Designing a minibinder against a Hyphomonas DUF2314 protein

One methionine, on a helix of the DUF2314 domain-containing protein from Hyphomonas, sits where two helices of our 63-residue minibinder meet the target. Near it lie a strand bearing a tryptophan and loops rich in prolines and acids. All structures and outcomes here are computed predictions and may not reflect real binding.

The target: MRAAVLFAALALLAACGGERVAEDGPPPLYKYTALKEAVTDARQTLPVFWKAYESGNPAYSDFALNVTTGSDRYTEEHVWLTDIRHVDGEHYAGVIPEDHEIRDGLAPGDMIAFLPEQVADWRFREDGKFRGAYTTRAMMNLAPDANIDNIRAMFHDSPVP

The starting binder: MKEKERKREFIRELAFFILRSLGMSSDVFSRVFDTILNELLSRDDDDDEGDAVSIVFKALASE

Predicted starting complex, target first:
């Protein structure tokens, strides 16, 4: 029963749903040690994202936050949100981009509420190239033999300006 | 059987995560996912997860 509820708020409230199925869900993306370190770095540099977002600088575009949702590792999802807005206090919201390859309970255009501690990564473009994206950069390092120079070229060498 | 389904779900989540982190559209996902999945399911290797990242990036780089 996940379709009608934005799981971000439920994850933080430790929602009492109980698992009715003794199933291992898919392994979480962040089981890799390199991704855990990338998430730590992204969280430590998150102020860079907010400063850029609030600046109005036309060199900056394509802002997104990766937010962890769900109440446990069975229902946990890592969703890139756009159109970020501050709701009040420490509450934020973002939009699932228009496409529908999202797992159960989430649809394109849905608004997800979240708290800052649910942010796992951030990115924006500076002059067309990505800043941030710490988890994406870490994943590229896990594939050193892949011929992906055209993808690497989409990124600034440094995740921060 | 459950292990193969778990691998399929992991591959889907990984590919979609990387694709969205690059700002790519779902049309790209639709074009590459079957290729990624077929490549990974043809392997019988406990290290599929490391190979999965490489295969996803290779498929996306070809777009």
């Amino acid at each position: 029963m996940r379709a009608a509820v934005l799981f971000a708020a439920l994850a933080l409230l430790a929602a009492c749903g109980g698992e009715r199925v003794a199933e291992d869900g898919p392994p979480p993306l962040y089981k890799y040690t390199a991704l855990k370190e990338a998430v730590t770095d992204a969280r430590q540099t998150l102020p860079v994202f907010w400063k850029a977002y609030e600046s109005g600088n036309p060199a900056y575009s394509d802002f997104a936050l990766n937010v962890t949702t769900g109440s446990d590792r069975y229902t946990e999802e890592h969703v890139w949100l756009t159109d970020i807005r501050h709701v009040d206090g420490e509450h934020y919201a973002g939009v699932i981009p228009e496409d529908h390859e999202i797992r159960d309970g989430l649809a394109p255009g849905d608004m997800i509420a979240f708290l800052p501690e649910q942010v796992a990564d951030w990115r924006f473009r500076e002059d067309g190239k990505f800043r941030g994206a710490y988890t994406t950069r870490a994943m590229m390092n896990l594939a050193p033999d892949a011929n992906i120079d055209n993808i690497r070229a989409m990124f600034h060498d440094s995740p921060v300006p | 059987m459950k292990e193969k389904e778990r691998k399929r779900e992991f591959i889907r989540e990984l590919a979609f995560f990387i694709l969205r982190s690059l700002g790519m559209s779902s049309d790209v996902f639709s074009r590459v996912f079957d290729t990624i999945l077929n490549e990974l399911l043809s392997r019988d290797d406990d290290d599929d997860e490391g190979d999965a990242v490489s295969i996803v990036f290779k498929a996306l780089a070809s777009e």

Each variant alters the working design, the best binder so far. Swapped residues are always the binder's, and the partners they touch are the target's.

Problem. F29, in helix 2, has no lasting target contact, while V53, in helix 3, rests against M139. Indicate whether F29→I/V53→G raises, lowers or preserves predicted binding.

Solution. It lowers it sharply, leaving no reliable placement for the binder. Glycine offers M139 no side chain and tends to loosen helices, but losing F29 may also matter.

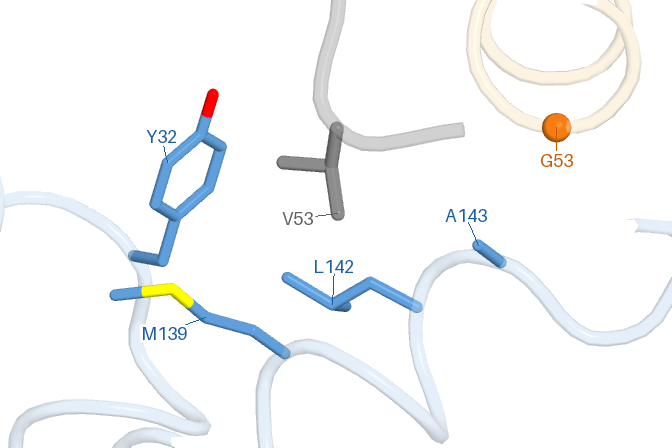
V53→G overlaid on the earlier pose near Y32, M139, L142 and A143, with the old side chain gray, the new orange and target residues blue. Each close-up shows one of several predicted models, with close polar atoms joined by dashes; the discussion ignores those that don't recur across predictions.

Problem. I18, in helix 1, also touches M139. Assume I18→Y is introduced. Is binding predicted to drop?

Solution. Yes, steeply, and the binder's position becomes uncertain. A large, polar-tipped ring probably cannot fit where isoleucine sits.

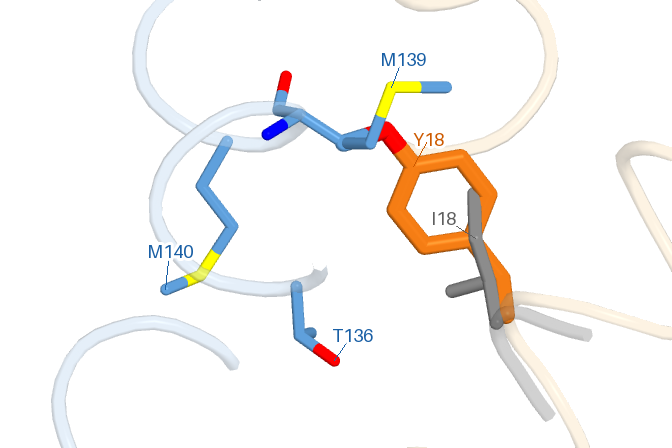
I18→Y beside target T136, M139 and M140.

Problem. In helix 1, F10 only grazes P26, P27 and L29, and F16 lies against D99. Does F10→L/F16→R hurt predicted binding?

Solution. No, it helps, and this becomes the working design. L10 nestles against P26 and P28, and R16 forms a salt bridge with E101. The pose shifts, bringing binder R6 to target E23 and binder K7 to target D24 and G25. Leucine plausibly suits the prolines and arginine the acidic loop, though we cannot divide the credit.

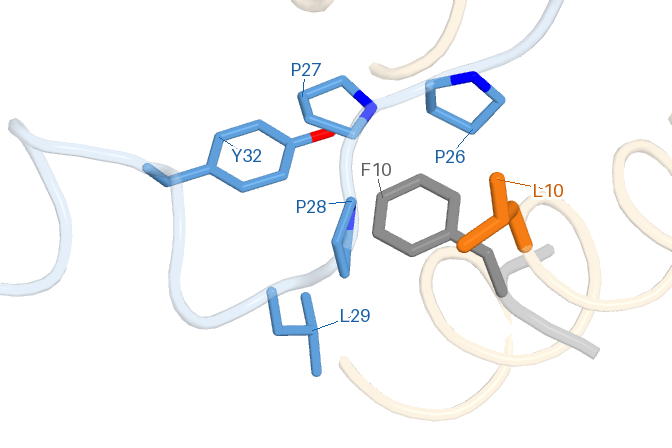
F10→L beside target P26, P27, P28 and L29.

Problem. Along helix 1, K7 touches D24 and G25, while R20 pairs with E77 and hydrogen-bonds to H78 and R123. What does K7→N/R20→K do to predicted binding?

Solution. It lowers it greatly. N7 has no stable partner, K20 turns to W80 and D99, and binder L10 leaves the prolines. Keeping the charge at 20 does not preserve arginine's contacts, though either swap could cause the loss.

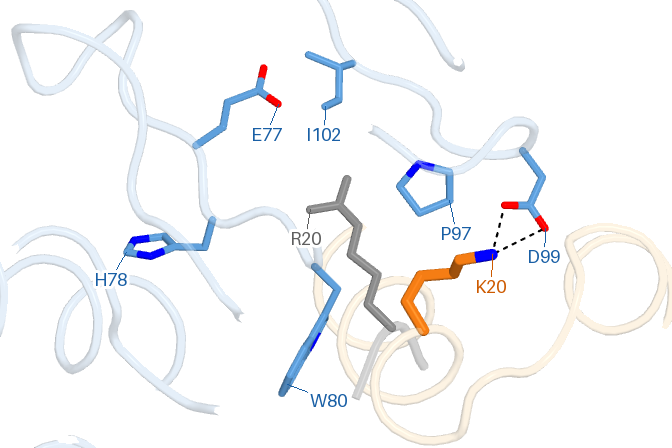
R20→K among target E77, H78, W80 and D99.

Problem. E13, in helix 1, leans on target L29, and R20 holds E77. Suppose we make E13→I/R20→N. Is binding predicted to drop?

Solution. Yes, it falls. I13 merely brushes target F7. N20 meets H100, E101 and R123 but cannot form the salt bridge to E77, and binder R6 and R16 lose theirs. Weaker charge pairing is a plausible cause.

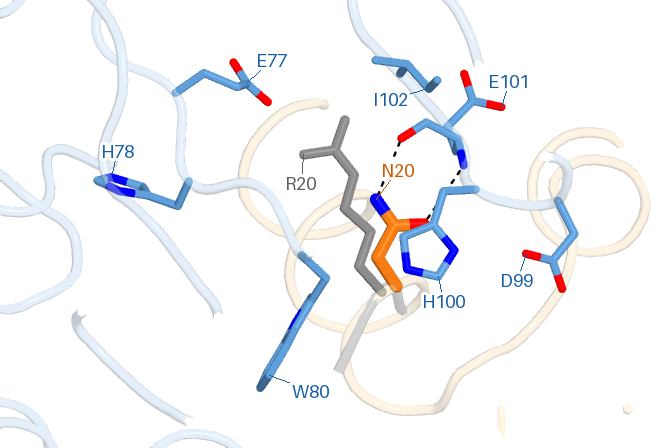
R20→N among target E77, H78, H100 and E101.

Problem. R6, early in helix 1, pairs with E23 and hydrogen-bonds to the backbone of A22. Does R6→F hurt predicted binding?

Solution. Yes, badly. F6 finds no lasting partner, and binder K7 and L10 lose loop contacts as the pose moves. Phenylalanine can make neither polar bond, which probably frees this end of the helix.

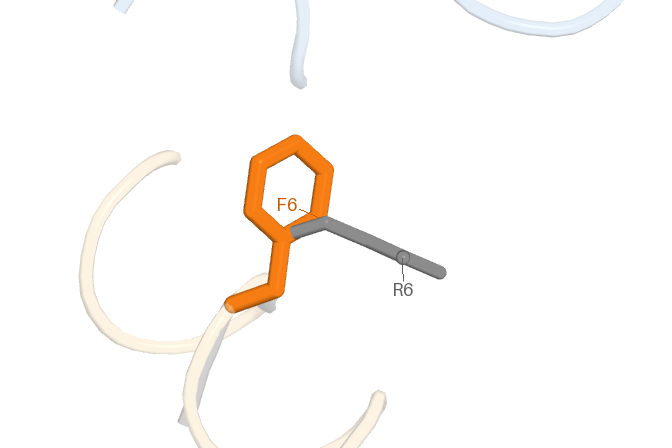
R6→F, with the old binder overlaid on the new pose and no target residue near enough to draw.

Problem. L10 lies against P26 and P28, and its neighbor I11 against P26. Indicate how L10→W/I11→V changes predicted binding.

Solution. It lowers it. W10 only skims P26, and V11 loses steady contact. Tryptophan may be too bulky for the prolines, valine too short to reach them, or both.

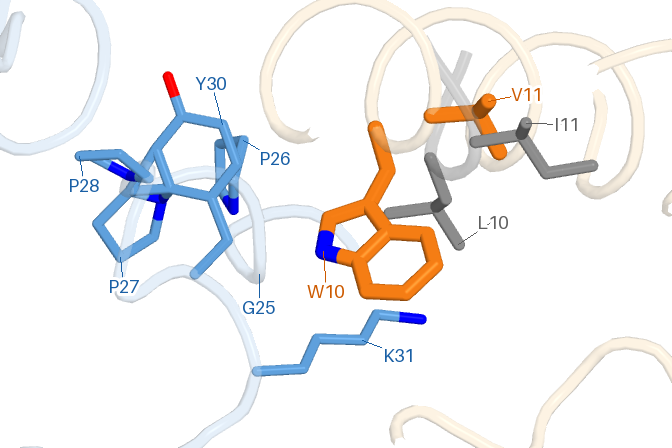
L10→W/I11→V along target G25, P26, P27 and P28.

Problem. F57, in helix 3, touches M139, M140, I148 and I151. Assume F57→L is introduced. Is binding predicted to drop?

Solution. No, it is predicted to rise, and the swap joins the working design. L57 keeps just M140 and I148, so the contacts alone do not explain the gain. Perhaps a smaller hydrophobic side chain lets the helix settle more comfortably.

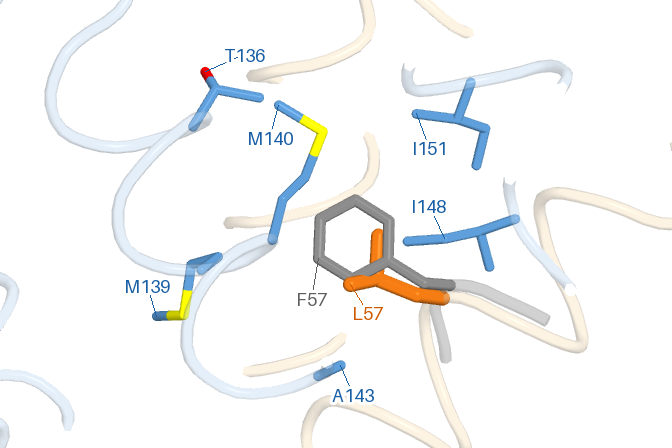
F57→L among target M139, M140, I148 and I151.

Problem. F17, in helix 1, sits among target L29, L35, H78, T135 and M139, while L57 touches M140 and I148. Does F17→H/L57→F hurt predicted binding?

Solution. Yes, severely. H17 hydrogen-bonds to Y30 and T135 but leaves L35 and H78, and F57 regains its old partners. Restoring F57 probably costs something, and a polar ring at 17 may suit its largely hydrophobic pocket poorly.

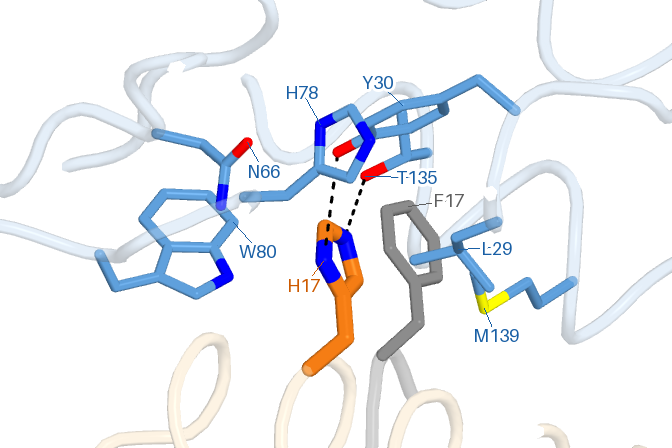
F17→H among target L29, Y30, H78, W80, T135 and M139.

Problem. E13 touches target L29 and hydrogen-bonds to its backbone. Does E13→K raise, lower or preserve predicted binding?

Solution. It lowers it greatly. K13 has no settled contact, and binder K7 and I11 slip off the proline loop. Glutamate can accept a backbone hydrogen bond and lysine cannot, which likely removes an anchor.

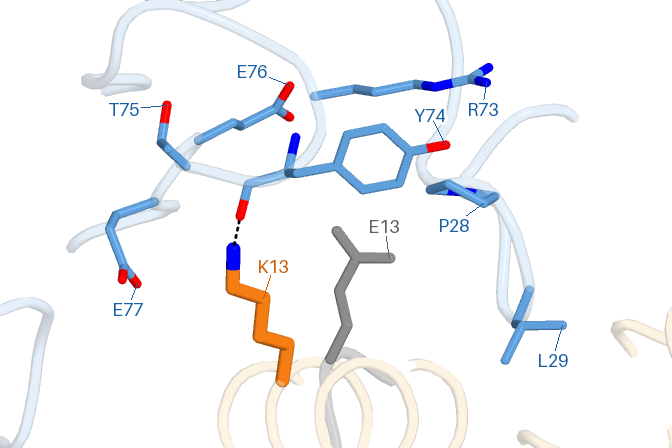
E13→K near target P28, L29, E76 and E77.

Problem. E13 and F17, a helical turn apart, both touch target L29. Suppose we combine E13→K/F17→H. Is binding expected to drop?

Solution. Yes, steeply. K13 just grazes E76, while H17 meets W80, M139 and T135, and neither holds L29. E13→K alone is already very costly, so we learn only that histidine does not rescue it.

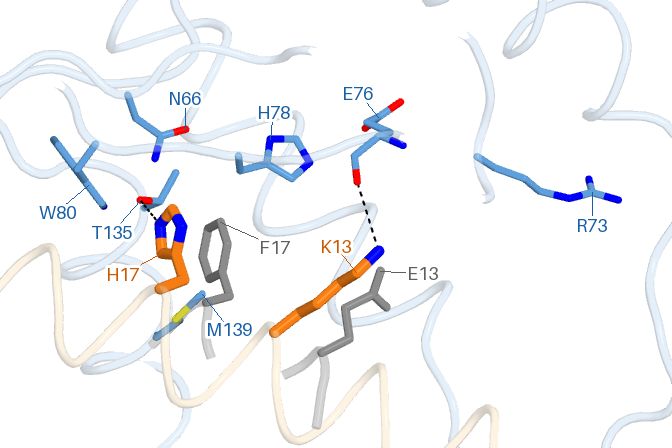
E13→K/F17→H near target E76, W80, T135 and M139.

Problem. F17 occupies its pocket by M139, and R20 now engages E77, H78, H100 and E101. Does F17→H/R20→N hurt predicted binding?

Solution. Yes, heavily. H17 hydrogen-bonds to T135 and N20 to the E101 backbone, but the contacts with L35 and E77 disappear. Polar bonds seem a poor substitute for hydrophobic packing and a salt bridge, although neither swap is tested alone.

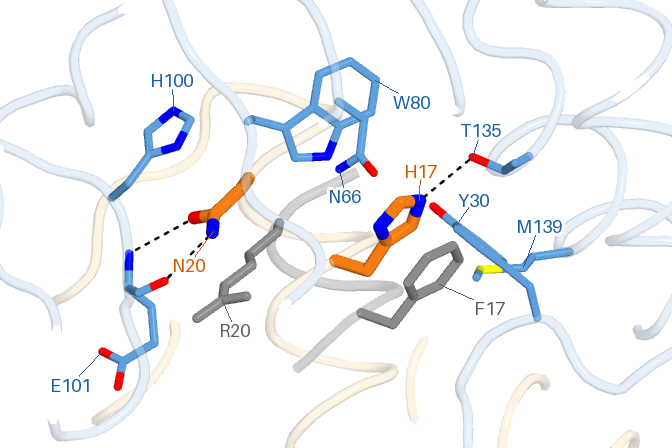
F17→H/R20→N near target W80, H100, E101, T135 and M139.

Problem. S21, in helix 1, sits against T136, its backbone bonded to T136 and R123. D47, in a loop, brushes E23. Indicate the predicted effect of S21→R/D47→I on binding.

Solution. It lowers it sharply. R21 lies against H78 and M139 in a shifted pose, and I47 has no regular partner. Arginine may be too long for serine's place, though the loop swap could contribute.

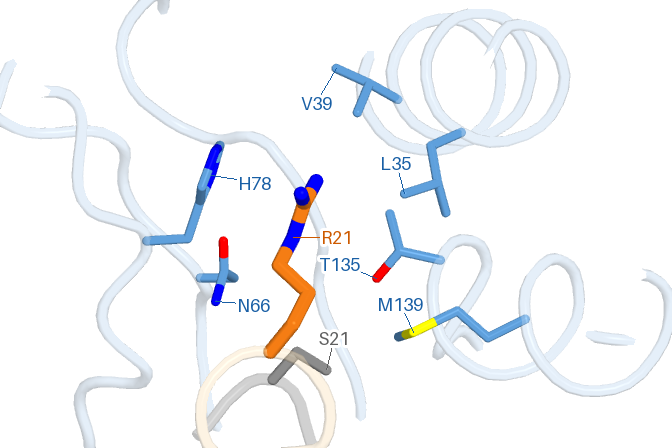
S21→R near target H78, T135 and M139, with the old binder overlaid on the new pose.

Problem. Return to F17, between target L29, L35, H78, T135 and M139. Assume F17→V is introduced. Is binding predicted to drop?

Solution. Yes, by a lot. V17 makes only glancing contact with L29, H78 and W80. Valine is hydrophobic too, so the pocket apparently needs phenylalanine's size as well.

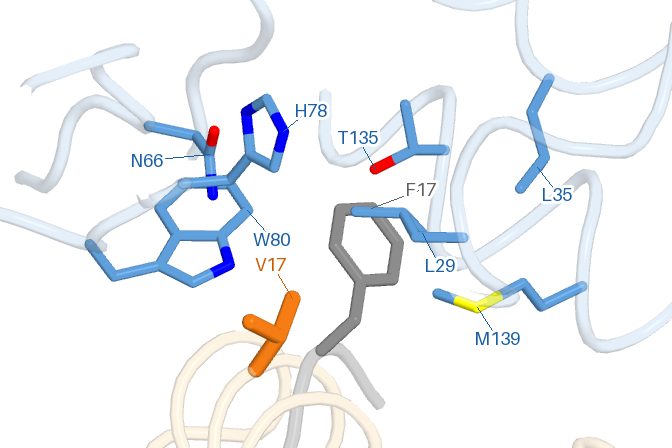
F17→V among target L29, L35, H78, W80 and M139.

Problem. A61, near the end of helix 3, touches I148 and I151, and its backbone bonds to N150. Does A61→K hurt predicted binding?

Solution. Yes, severely, and no dependable pose emerges. A long, charged chain probably fits badly where a methyl group meets isoleucines.

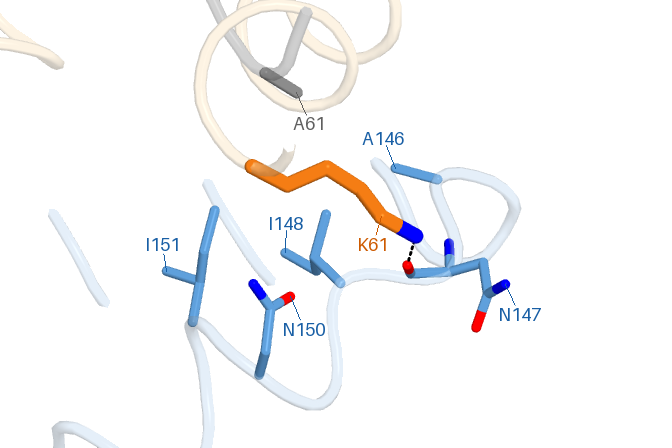
A61→K beside target I148, N150 and I151.

Problem. L22, in helix 1, rests against I151 and F155. Indicate whether L22→R raises, lowers or preserves predicted binding.

Solution. It lowers it greatly, and the binder cannot be placed with any certainty. Burying a charge against these hydrophobic residues is the likely penalty.

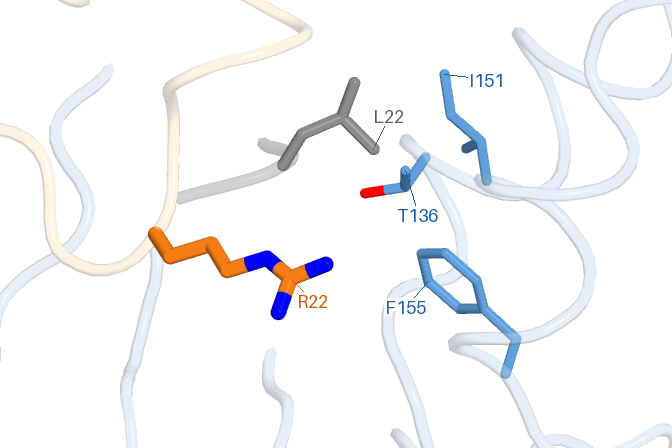
L22→R overlaid on the earlier pose near target T136, I151 and F155.

The best design overall carries F10→L/F16→R/F57→L. It has a confidently modelled interface and is predicted to bind far better than the start.

The final binder: MKEKERKRELIRELARFILRSLGMSSDVFSRVFDTILNELLSRDDDDDEGDAVSIVLKALASE

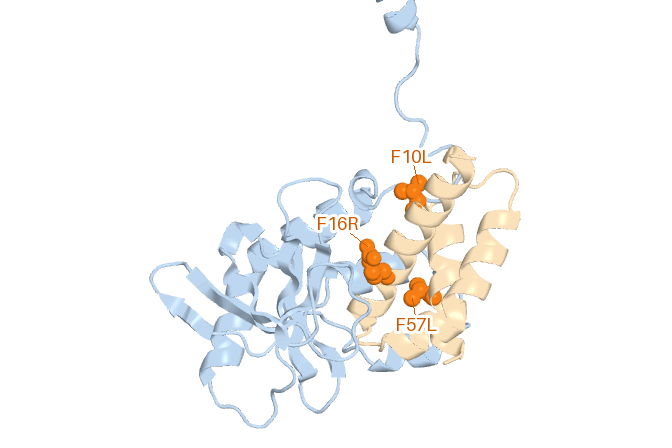
The final complex, with the target pale blue, the binder pale orange and the changed side chains as orange spheres.

What does this target want? Around its M139, the predictions favor well-sized hydrophobic side chains on the binder: a full phenylalanine at 17, isoleucine at 18 and leucine rather than phenylalanine at 57. Binder L22 and the small A61 cover the patch at target I151. On evidence from paired swaps, V53 and a small residue at 21 also look worth keeping.

At the edges, the predictions favor R6 for target E23 and E13 for the target L29 backbone. Paired swaps also point to L10 and I11 against the prolines, and to K7, R16 and R20 facing target D24, E101 and E77. They argue against charge at 22 or 61, a bulky ring at 18, a smaller or more polar residue at 17, and swaps that pull helix 1 off the proline loop.